# A minibinder at the strand edge of a bacterial P-II nitrogen regulator

The starting design was a 69-residue minibinder, modelled with its second strand lying along a strand of its target, a bacterial P-II family nitrogen regulator. Every structure and binding effect described here was computed, and none was measured at the bench.

Target sequence: MKEIKAYIRVEKAVDVLRALDEAGIDGVTLIDVMGMGTLADPQQTKYSIEYVEKYSRISKLEVVCRDEDVHKIVETIRKAAYTGLKGDGMIYVSPVDMVVKIRTGAQGEAALS

Starting binder: SKLEKELERLIEELKEAMLSWSGNEPPTPEIQKLAGQILKVMKELGMSEDSIILVEAGGKEIVVFINPQ

Predicted structure:
């Protein structure tokens, strides 16, 4: 099992959620988080004192899935979040050792159904 | 390394600063300074332009990035 975390443009979050729903993917969590970094514009860096120069809200998506579903989910998110411009975001995939559904006590992949 | 240890120290300081932060915009001056110091160390370590660091504390999360993702 894998956890998929996607950090995407706030304005793309609805499109991504809709695309995931249409692909039959449920159990998606959406959270607003703060992104902080350096501006890439050389004209704006002239007077920086090594403080972060840019912060903005970004959307974080989380979903747990079977290993065989990872590529489908990643591509669904990537396509729906895509603009082709810097700032489109990132998708991270990491292993999950155990999943338990609170309501039923189902464990592992059975918890995902 | 010395830079890796400095990065770990800065992340812990940022976590501490986040505990008293509401999580709403804007970040406090202390958080902004710590995030900038983390960013500087990430660059000095030669981390990829696509690198990010996720910092979570007090039910809040900050994503520190070198370049817009």
């Amino acid at each position: 099992m894998k956890e998929i975390k996607a950090y995407i443009r706030v304005e793309k979050a609805v499109d991504v959620l809709r695309a995931l729903d249409e692909a039959g993917i449920d159990g998606v969590t959406l959270i607003d988080v703060m992104g902080m970094g350096t501006l890439a514009d050389p004209q704006q860096t002239k007077y920086s004192i090594e403080y972060v120069e840019k912060y903005s809200r970004i959307s974080k998506l989380e979903v747990v899935c079977r290993d065989e579903d990872v590529h489908k989910i990643v591509e669904t998110i990537r396509k729906a979040a895509y603009t082709g411009l810097k700032g489109d975001g990132m998708i991270y995939v990491s292993p999950v050792d155990m999943v338990v559904k609170i309501r039923t006590g189902a464990q592992g992949e059975a918890a995902l159904s | 390394s010395k830079l890796e240890k400095e990065l770990e120290r800065l992340i812990e300081e940022l976590k501490e600063a986040m505990l008293s932060w509401s999580g709403n915009e804007p970040p406090t001056p202390e958080i902004q300074k710590l995030a900038g110091q983390i960013l500087k160390v990430m660059k000095e370590l030669g981390m990829s332009e696509d690198s990010i660091i996720l910092v979570e504390a007090g039910g809040k999360e900050i994503v520190v990035f070198i370049n817009p993702q």

Binder E61, V63 and F65 formed backbone hydrogen bonds with target M34 and M36, and E61 also made a salt bridge with target K60. Binder P27, I31, Q32, A35 and I62 gathered around target M36, while I52 and L54, on the binder's first strand, rested against target Y92 and Y7, respectively. Each mutant was made from, and compared with, the best design so far, called the parent.

## The paired strands and neighbouring helix

I62V in the binder: likely on par with the parent in predicted binding. Binder I62 had packed against target M36, and valine is a similar branched side chain, one carbon smaller. The mutant could not be placed reliably, so whether that contact survived was unclear. The parent was kept.

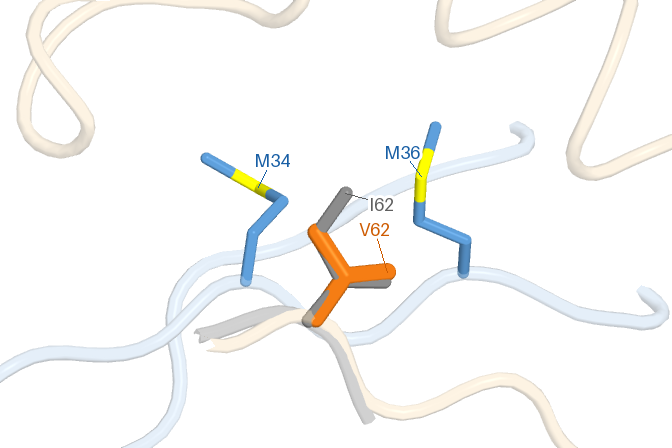
I62V near target M34 and M36, with the old side chain gray, the new one orange and target residues blue. These views use one predicted model apiece and draw its polar contacts as dashes; a bond that most other predictions lack is treated as absent in the text.

With E25Y, I52K and F65E, binding was expected to decrease. Binder E25 had only grazed target M34, but I52 had covered target Y92, and F65 had lain along target G35 to G37. Putting charges at two packing positions was a plausible cost, though there was no dependable structure to confirm it.

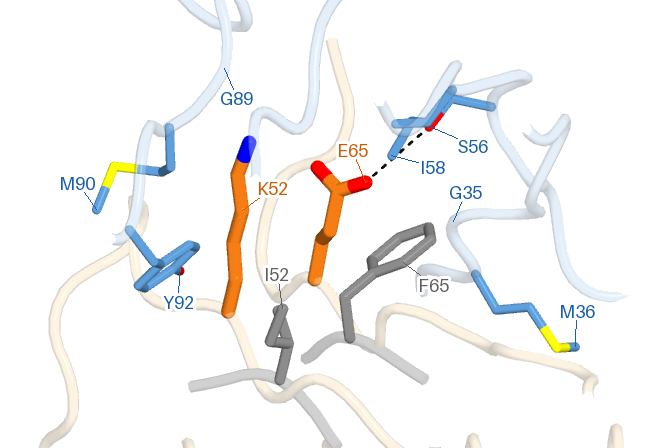
F65E and I52K, with target G35, M36, S56, I58, G89, M90 and Y92.

In a word, the prediction for Q32I, E56R and I66N was neutral. On the binder's second helix, I32 exchanged target M36 for V52 while keeping Y55. Binder R56 brought a positive charge near target K60, and binder N66 merely brushed target T38, as the isoleucine had. Gains and losses elsewhere may have balanced, and the changes were not retained.

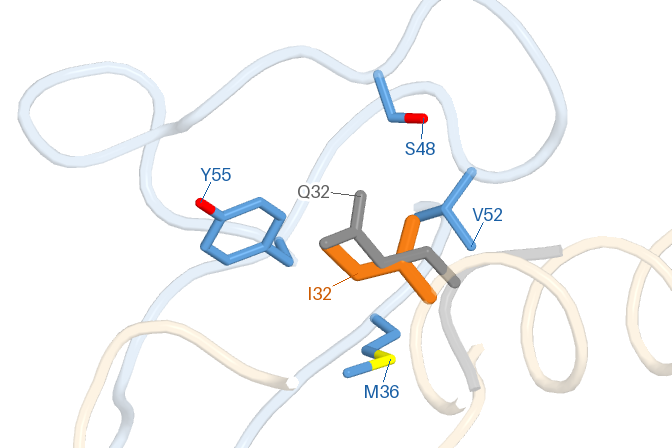
Q32I, with target M36, S48, V52 and Y55.

With I52R, F65V and Q69I present, the binder's hold was predicted to loosen. The original residues had packed against target Y92, G35 to G37, and G89 and M90, respectively. The new contacts were uncertain, but valine would cover less surface than phenylalanine, and arginine would bring charge to a packing site.

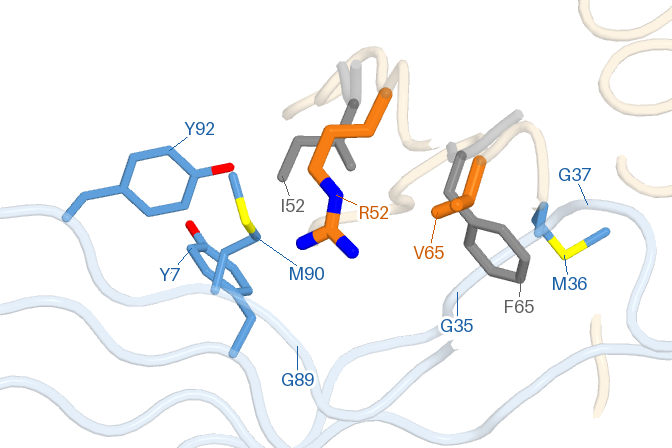
F65V and I52R, with target Y7, G35, M36, G37, G89, M90 and Y92.

The mutant carrying K33L and G36N was expected to bind less tightly than the parent. On the binder's second helix, K33 had made no lasting contact and G36 had only skimmed target Y51 and V52. These sparse contacts did not explain the loss, and the mutant's placement was unresolved.

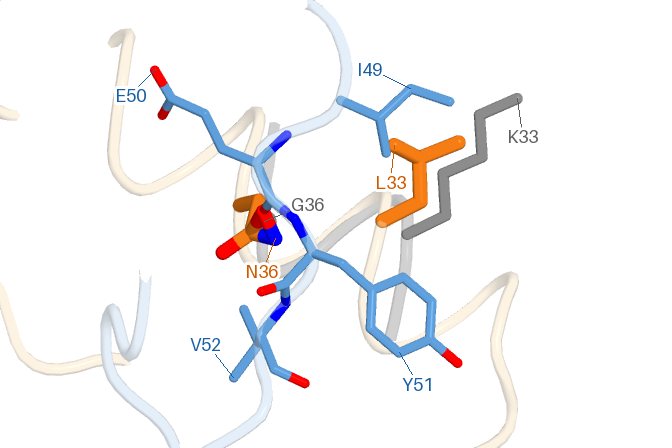
G36N and K33L, with target I49, E50, Y51 and V52.

E25Q, L39H and P68N in the binder: likely a poorer binder, by prediction. Binder E25 had been peripheral, whereas L39 and P68 had rested on target G37 and A40, respectively. More polar replacements may have weakened that packing, although no trustworthy complex emerged to show it.

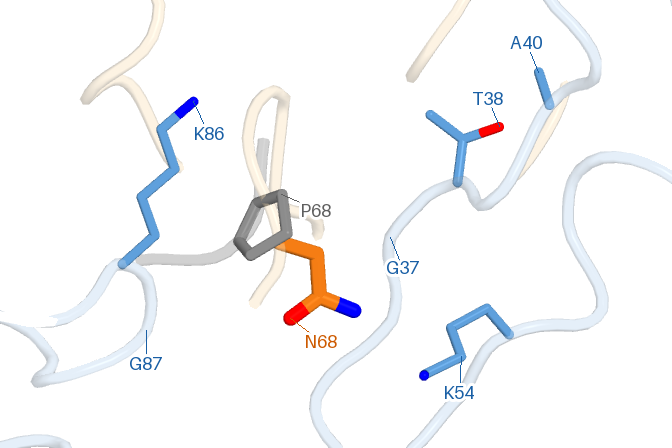
P68N, with target G37, T38, A40, K54, K86 and G87.

Once E8A, E25K and V63I were introduced, binding was expected to stay level. Binder position 8 lay outside the interface, and K25 scarcely reached target M34 and R57. Binder I63 lost target I58 but kept its packing on target Y7 and its backbone bonds, suggesting that the strand pairing tolerated a slightly larger branched residue. The parent stayed.

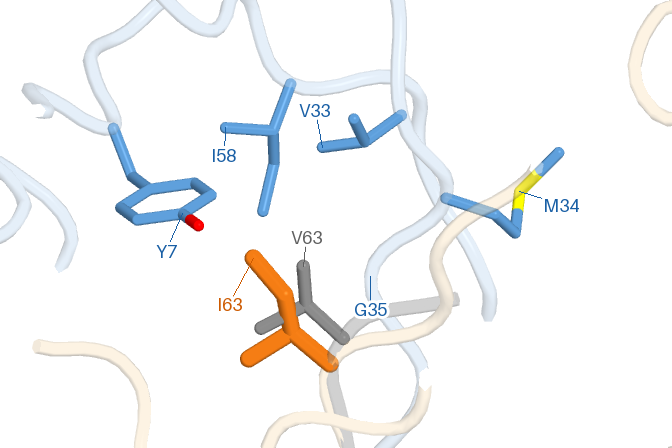
V63I, with target Y7, V33, M34, G35 and I58.

## The loop and helix around target M34 and M36

Summed up in a word, G23M was predicted to be better. The glycine in this binder loop had made no steady contact, whereas methionine packed against target V33 and M34 and formed a backbone hydrogen bond to target R57. Its long, flexible, nonpolar side chain probably covered surface that glycine could not reach. This mutant became the parent.

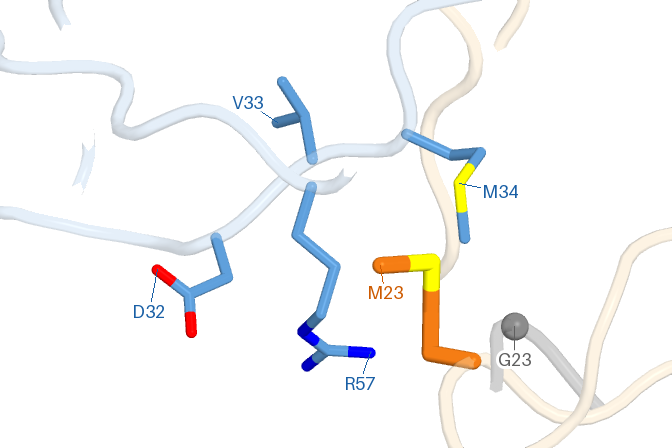
G23M, with target D32, V33, M34 and R57.

With Q32W in place, the binder's grip was predicted to hold steady. In this parent, binder Q32 had packed against target M36 and shared a backbone hydrogen bond with target V52. Tryptophan lost that bond but spread across target M36 and V52 to Y55. The wider contact brought no clear advantage, and the change was set aside.

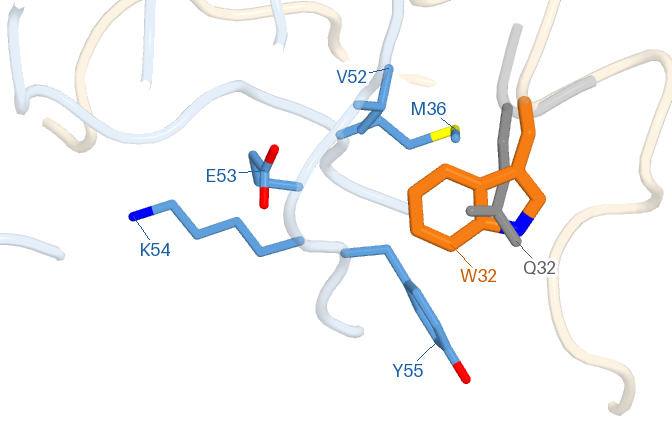
Q32W, with target M36, V52, E53, K54 and Y55.

## The binder's two strands

The mutant with L54W, E61L and F65K was expected to bind far less tightly. Binder L54 had touched target Y7, E61 had paired with target K60, and F65 had covered target G35 to G37 and L39. No reliable arrangement was found, but leucine cannot form a salt bridge, and the added bulk and positive charge may have compounded that loss.

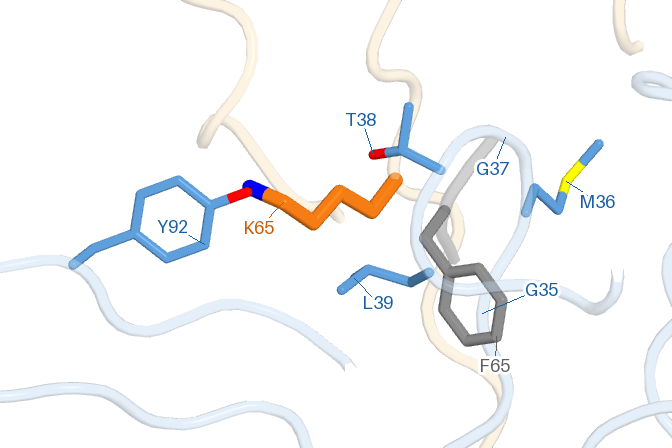
F65K, with target G35, M36, G37, T38, L39 and Y92.

I62S in the binder: a poorer predicted binder than the parent. Small, polar serine replaced the isoleucine that had lain against target M36, and the resulting geometry was uncertain. Since valine had been tolerated earlier, this position seemed to need nonpolar bulk.

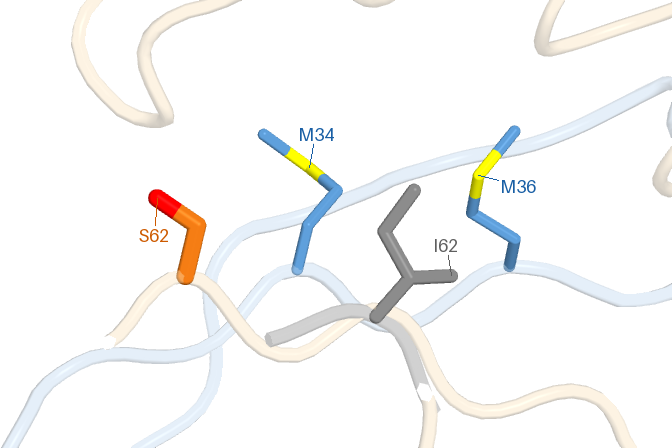
I62S overlaid on the parent's pose, with target M34 and M36.

Once Q32I and L54E were made, binding was expected to increase greatly. Binder I32 packed against target V52, giving up the glutamine's backbone bond there and its contact with target M36. Where binder L54 had simply leaned on target Y7, E54 hydrogen-bonded to that tyrosine and formed salt bridges with target K5 and K60. A carboxylate suits a patch of lysines and a hydroxyl, which offers a plausible explanation, although neither change was tested alone. Both passed into the new parent.

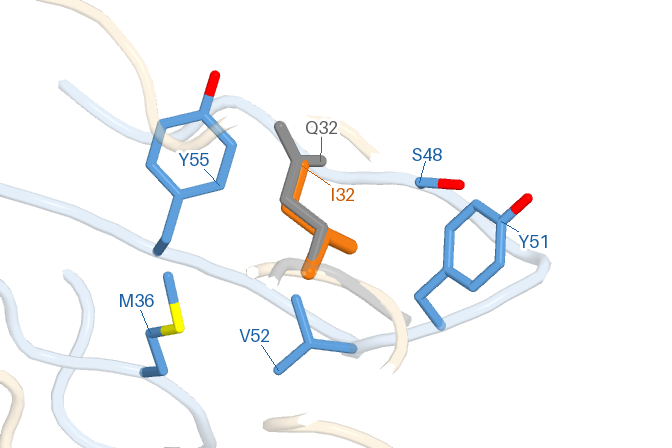
Q32I, with target M36, S48, Y51, V52 and Y55.

## The binder's tail and the flanking contacts

For L39I, I52H and P68F, the one-word prediction was better. Binder L39 had no stable contact in this parent, but I39 met target G37 and T38. Binder H52 kept the isoleucine's packing against target Y7 and Y92 and added hydrogen bonds to target K5 and Y7, as a polar ring can.

In the binder's tail, P68 had hardly reached target T38. F68 formed a backbone bond with it and nestled among target G35 to G37, K54, Y55 and I58, while neighbouring binder N67 gained contact with target A40. Any of these gains could have contributed, and all three changes were carried forward.

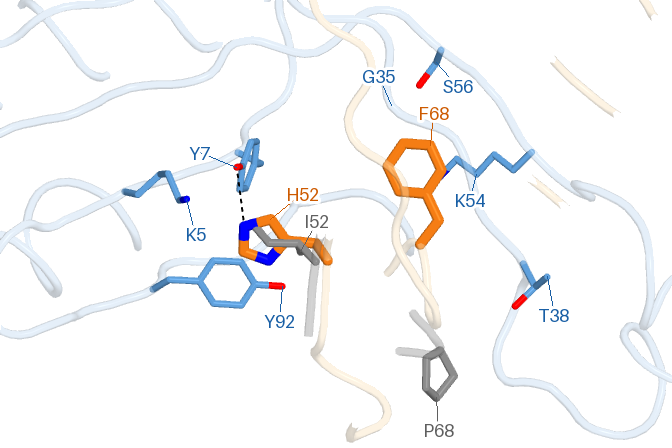
P68F and I52H, with the earlier binder overlaid on the mutant's pose beside target K5, Y7, G35, T38, K54, S56 and Y92.

Given M23P and I66N, the binder's hold was predicted to loosen. Binder M23 had packed against target V33, M34 and R57, but proline only grazed the latter two. Hydrogen bonds from binder N24 to target R57 and binder H52 to target K5 also disappeared. Binder N66 kept the backbone bond to target T38, so the lost loop packing was a plausible cause, though not an isolated one.

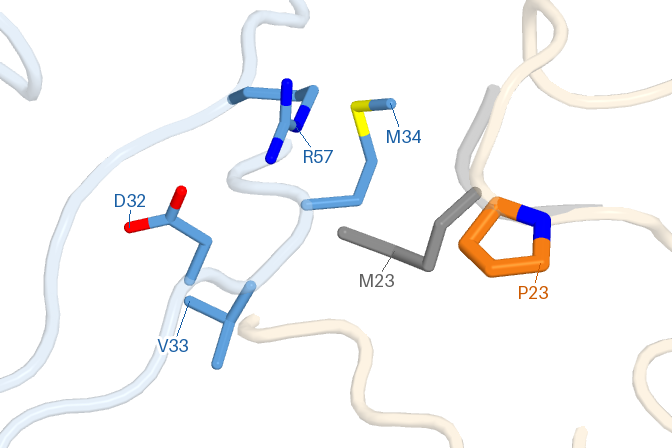
M23P, with target D32, V33, M34 and R57.

The mutant with N24L, I62L and Q69G was expected to bind less tightly. Binder L24 lost the asparagine's hydrogen bond to target R57. Binder L62 reached target M34 as well as M36, and binder G69 gained a backbone bond with target G87, but binder I39 and F65 lost packing along the target strand. The new contacts apparently did not repay the losses.

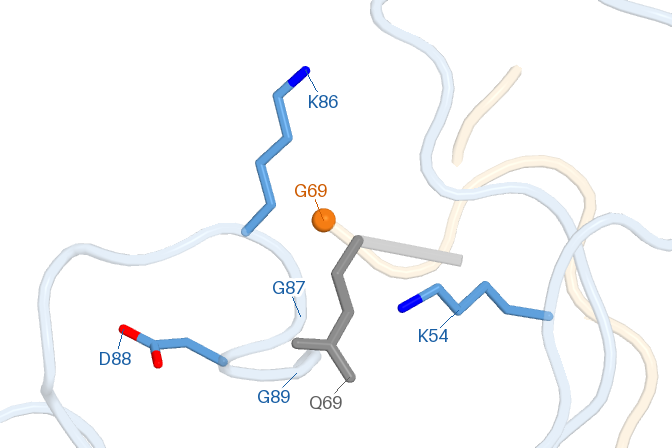
Q69G, with target K54, K86, G87, D88 and G89.

N67L in the binder: predicted to be roughly on par with the parent. The asparagine had packed against target A40 and hydrogen-bonded to its backbone, whereas leucine only brushed target T38 to A40. That bond therefore seemed dispensable, perhaps because water competes well for such partners. The parent kept N67.

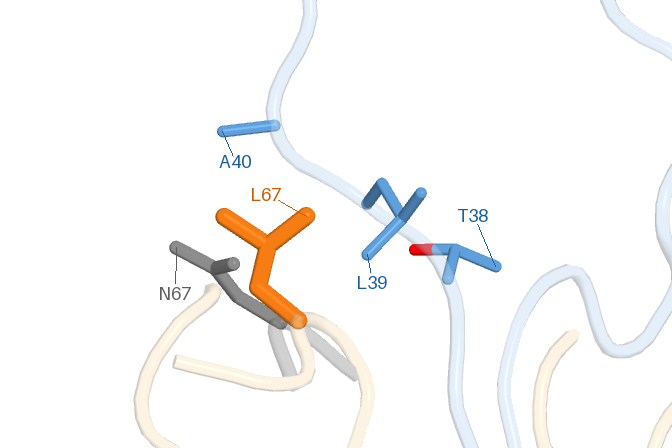
N67L, with target T38, L39 and A40.

With I39V and F65E, binding was expected to decrease sharply. Binder V39 lost target G37 and scarcely reached T38. Binder E65 retained the backbone bond to target M36 but none of the ring's packing on target Y7, G35 and I58, and contacts elsewhere fell away too. Strand pairing apparently could not make up for missing side-chain packing.

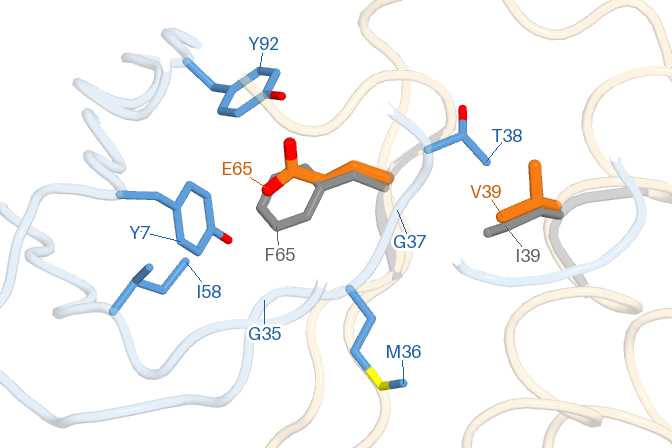
F65E and I39V, with target Y7, G35, M36, G37, T38, I58 and Y92.

In a word, I32V was computed to be neutral. The shorter side chain kept target M36 but let go of V52, and binder N67 lost its contacts with target A40. Like the tryptophan mutant, this suggested that binder position 32 accepted a range of sizes. I32 remained in the parent.

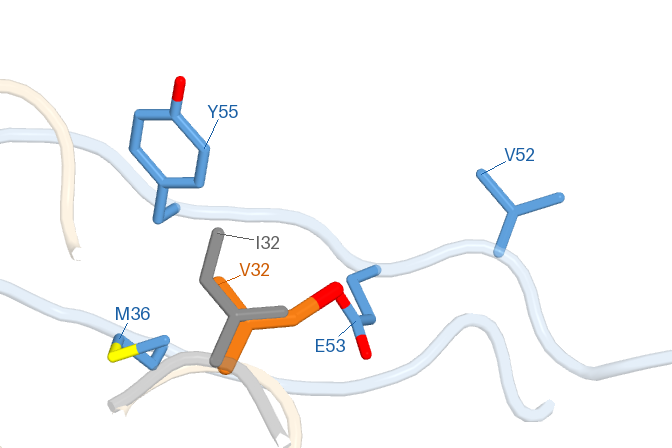
I32V, with target M36, V52, E53 and Y55.

With M23P, V64I and N67K present, the binder's hold was predicted to loosen greatly. Proline again gave up the methionine's packing on target V33, M34 and R57. Binder position 64 remained marginal to target M36, and binder K67 lost target A40. Binder I32, H52 and I66 also lost contacts, suggesting a disturbance across the interface that could not be assigned to one change.

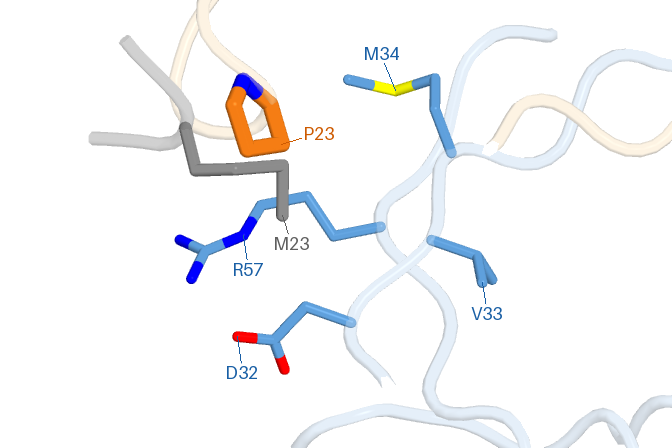
M23P, with target D32, V33, M34 and R57.

## The interface as a whole

The best design carried G23M, Q32I, L39I, I52H, L54E and P68F. It was predicted to bind far better than the start, and its interface was modelled with confidence.

Final binder: SKLEKELERLIEELKEAMLSWSMNEPPTPEIIKLAGQIIKVMKELGMSEDSHIEVEAGGKEIVVFINFQ

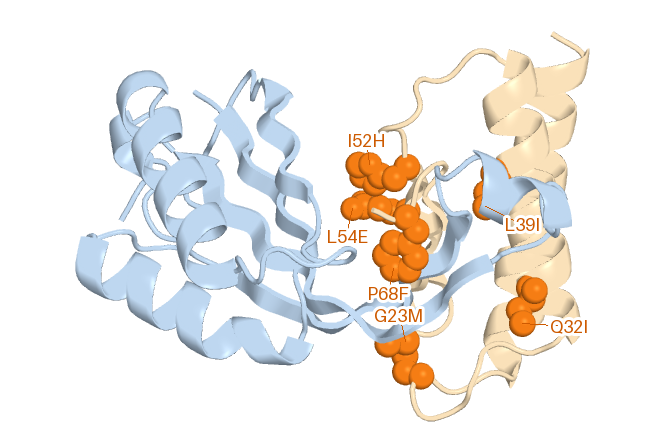
The final complex, with the target pale blue, the binder pale orange and side chains that differ from the start as orange spheres.

The predictions favored a binder that paired its backbone with target M34, M36 and T38 through positions 61, 63, 65 and 68, then surrounded that pairing with nonpolar side chains. This meant isoleucine or valine at binder positions 62 and 63, and methionine at 23 to cover target V33 and M34. The best design also placed isoleucine at 39 and phenylalanines at 65 and 68 against the target's glycine-rich stretch, though the evidence for these came from combined changes.

Facing target K5, Y7 and K60, the favored design offered polar partners: glutamates at binder positions 54 and 61 and histidine at 52. Binder N24 similarly served target R57, while binder positions 32 and 67 tolerated the single changes tried. The predictions argued against serine at binder position 62, and against combinations that put a charged or small residue at 65, proline at 23, or lysine or arginine at 52, or that removed the acid at 61.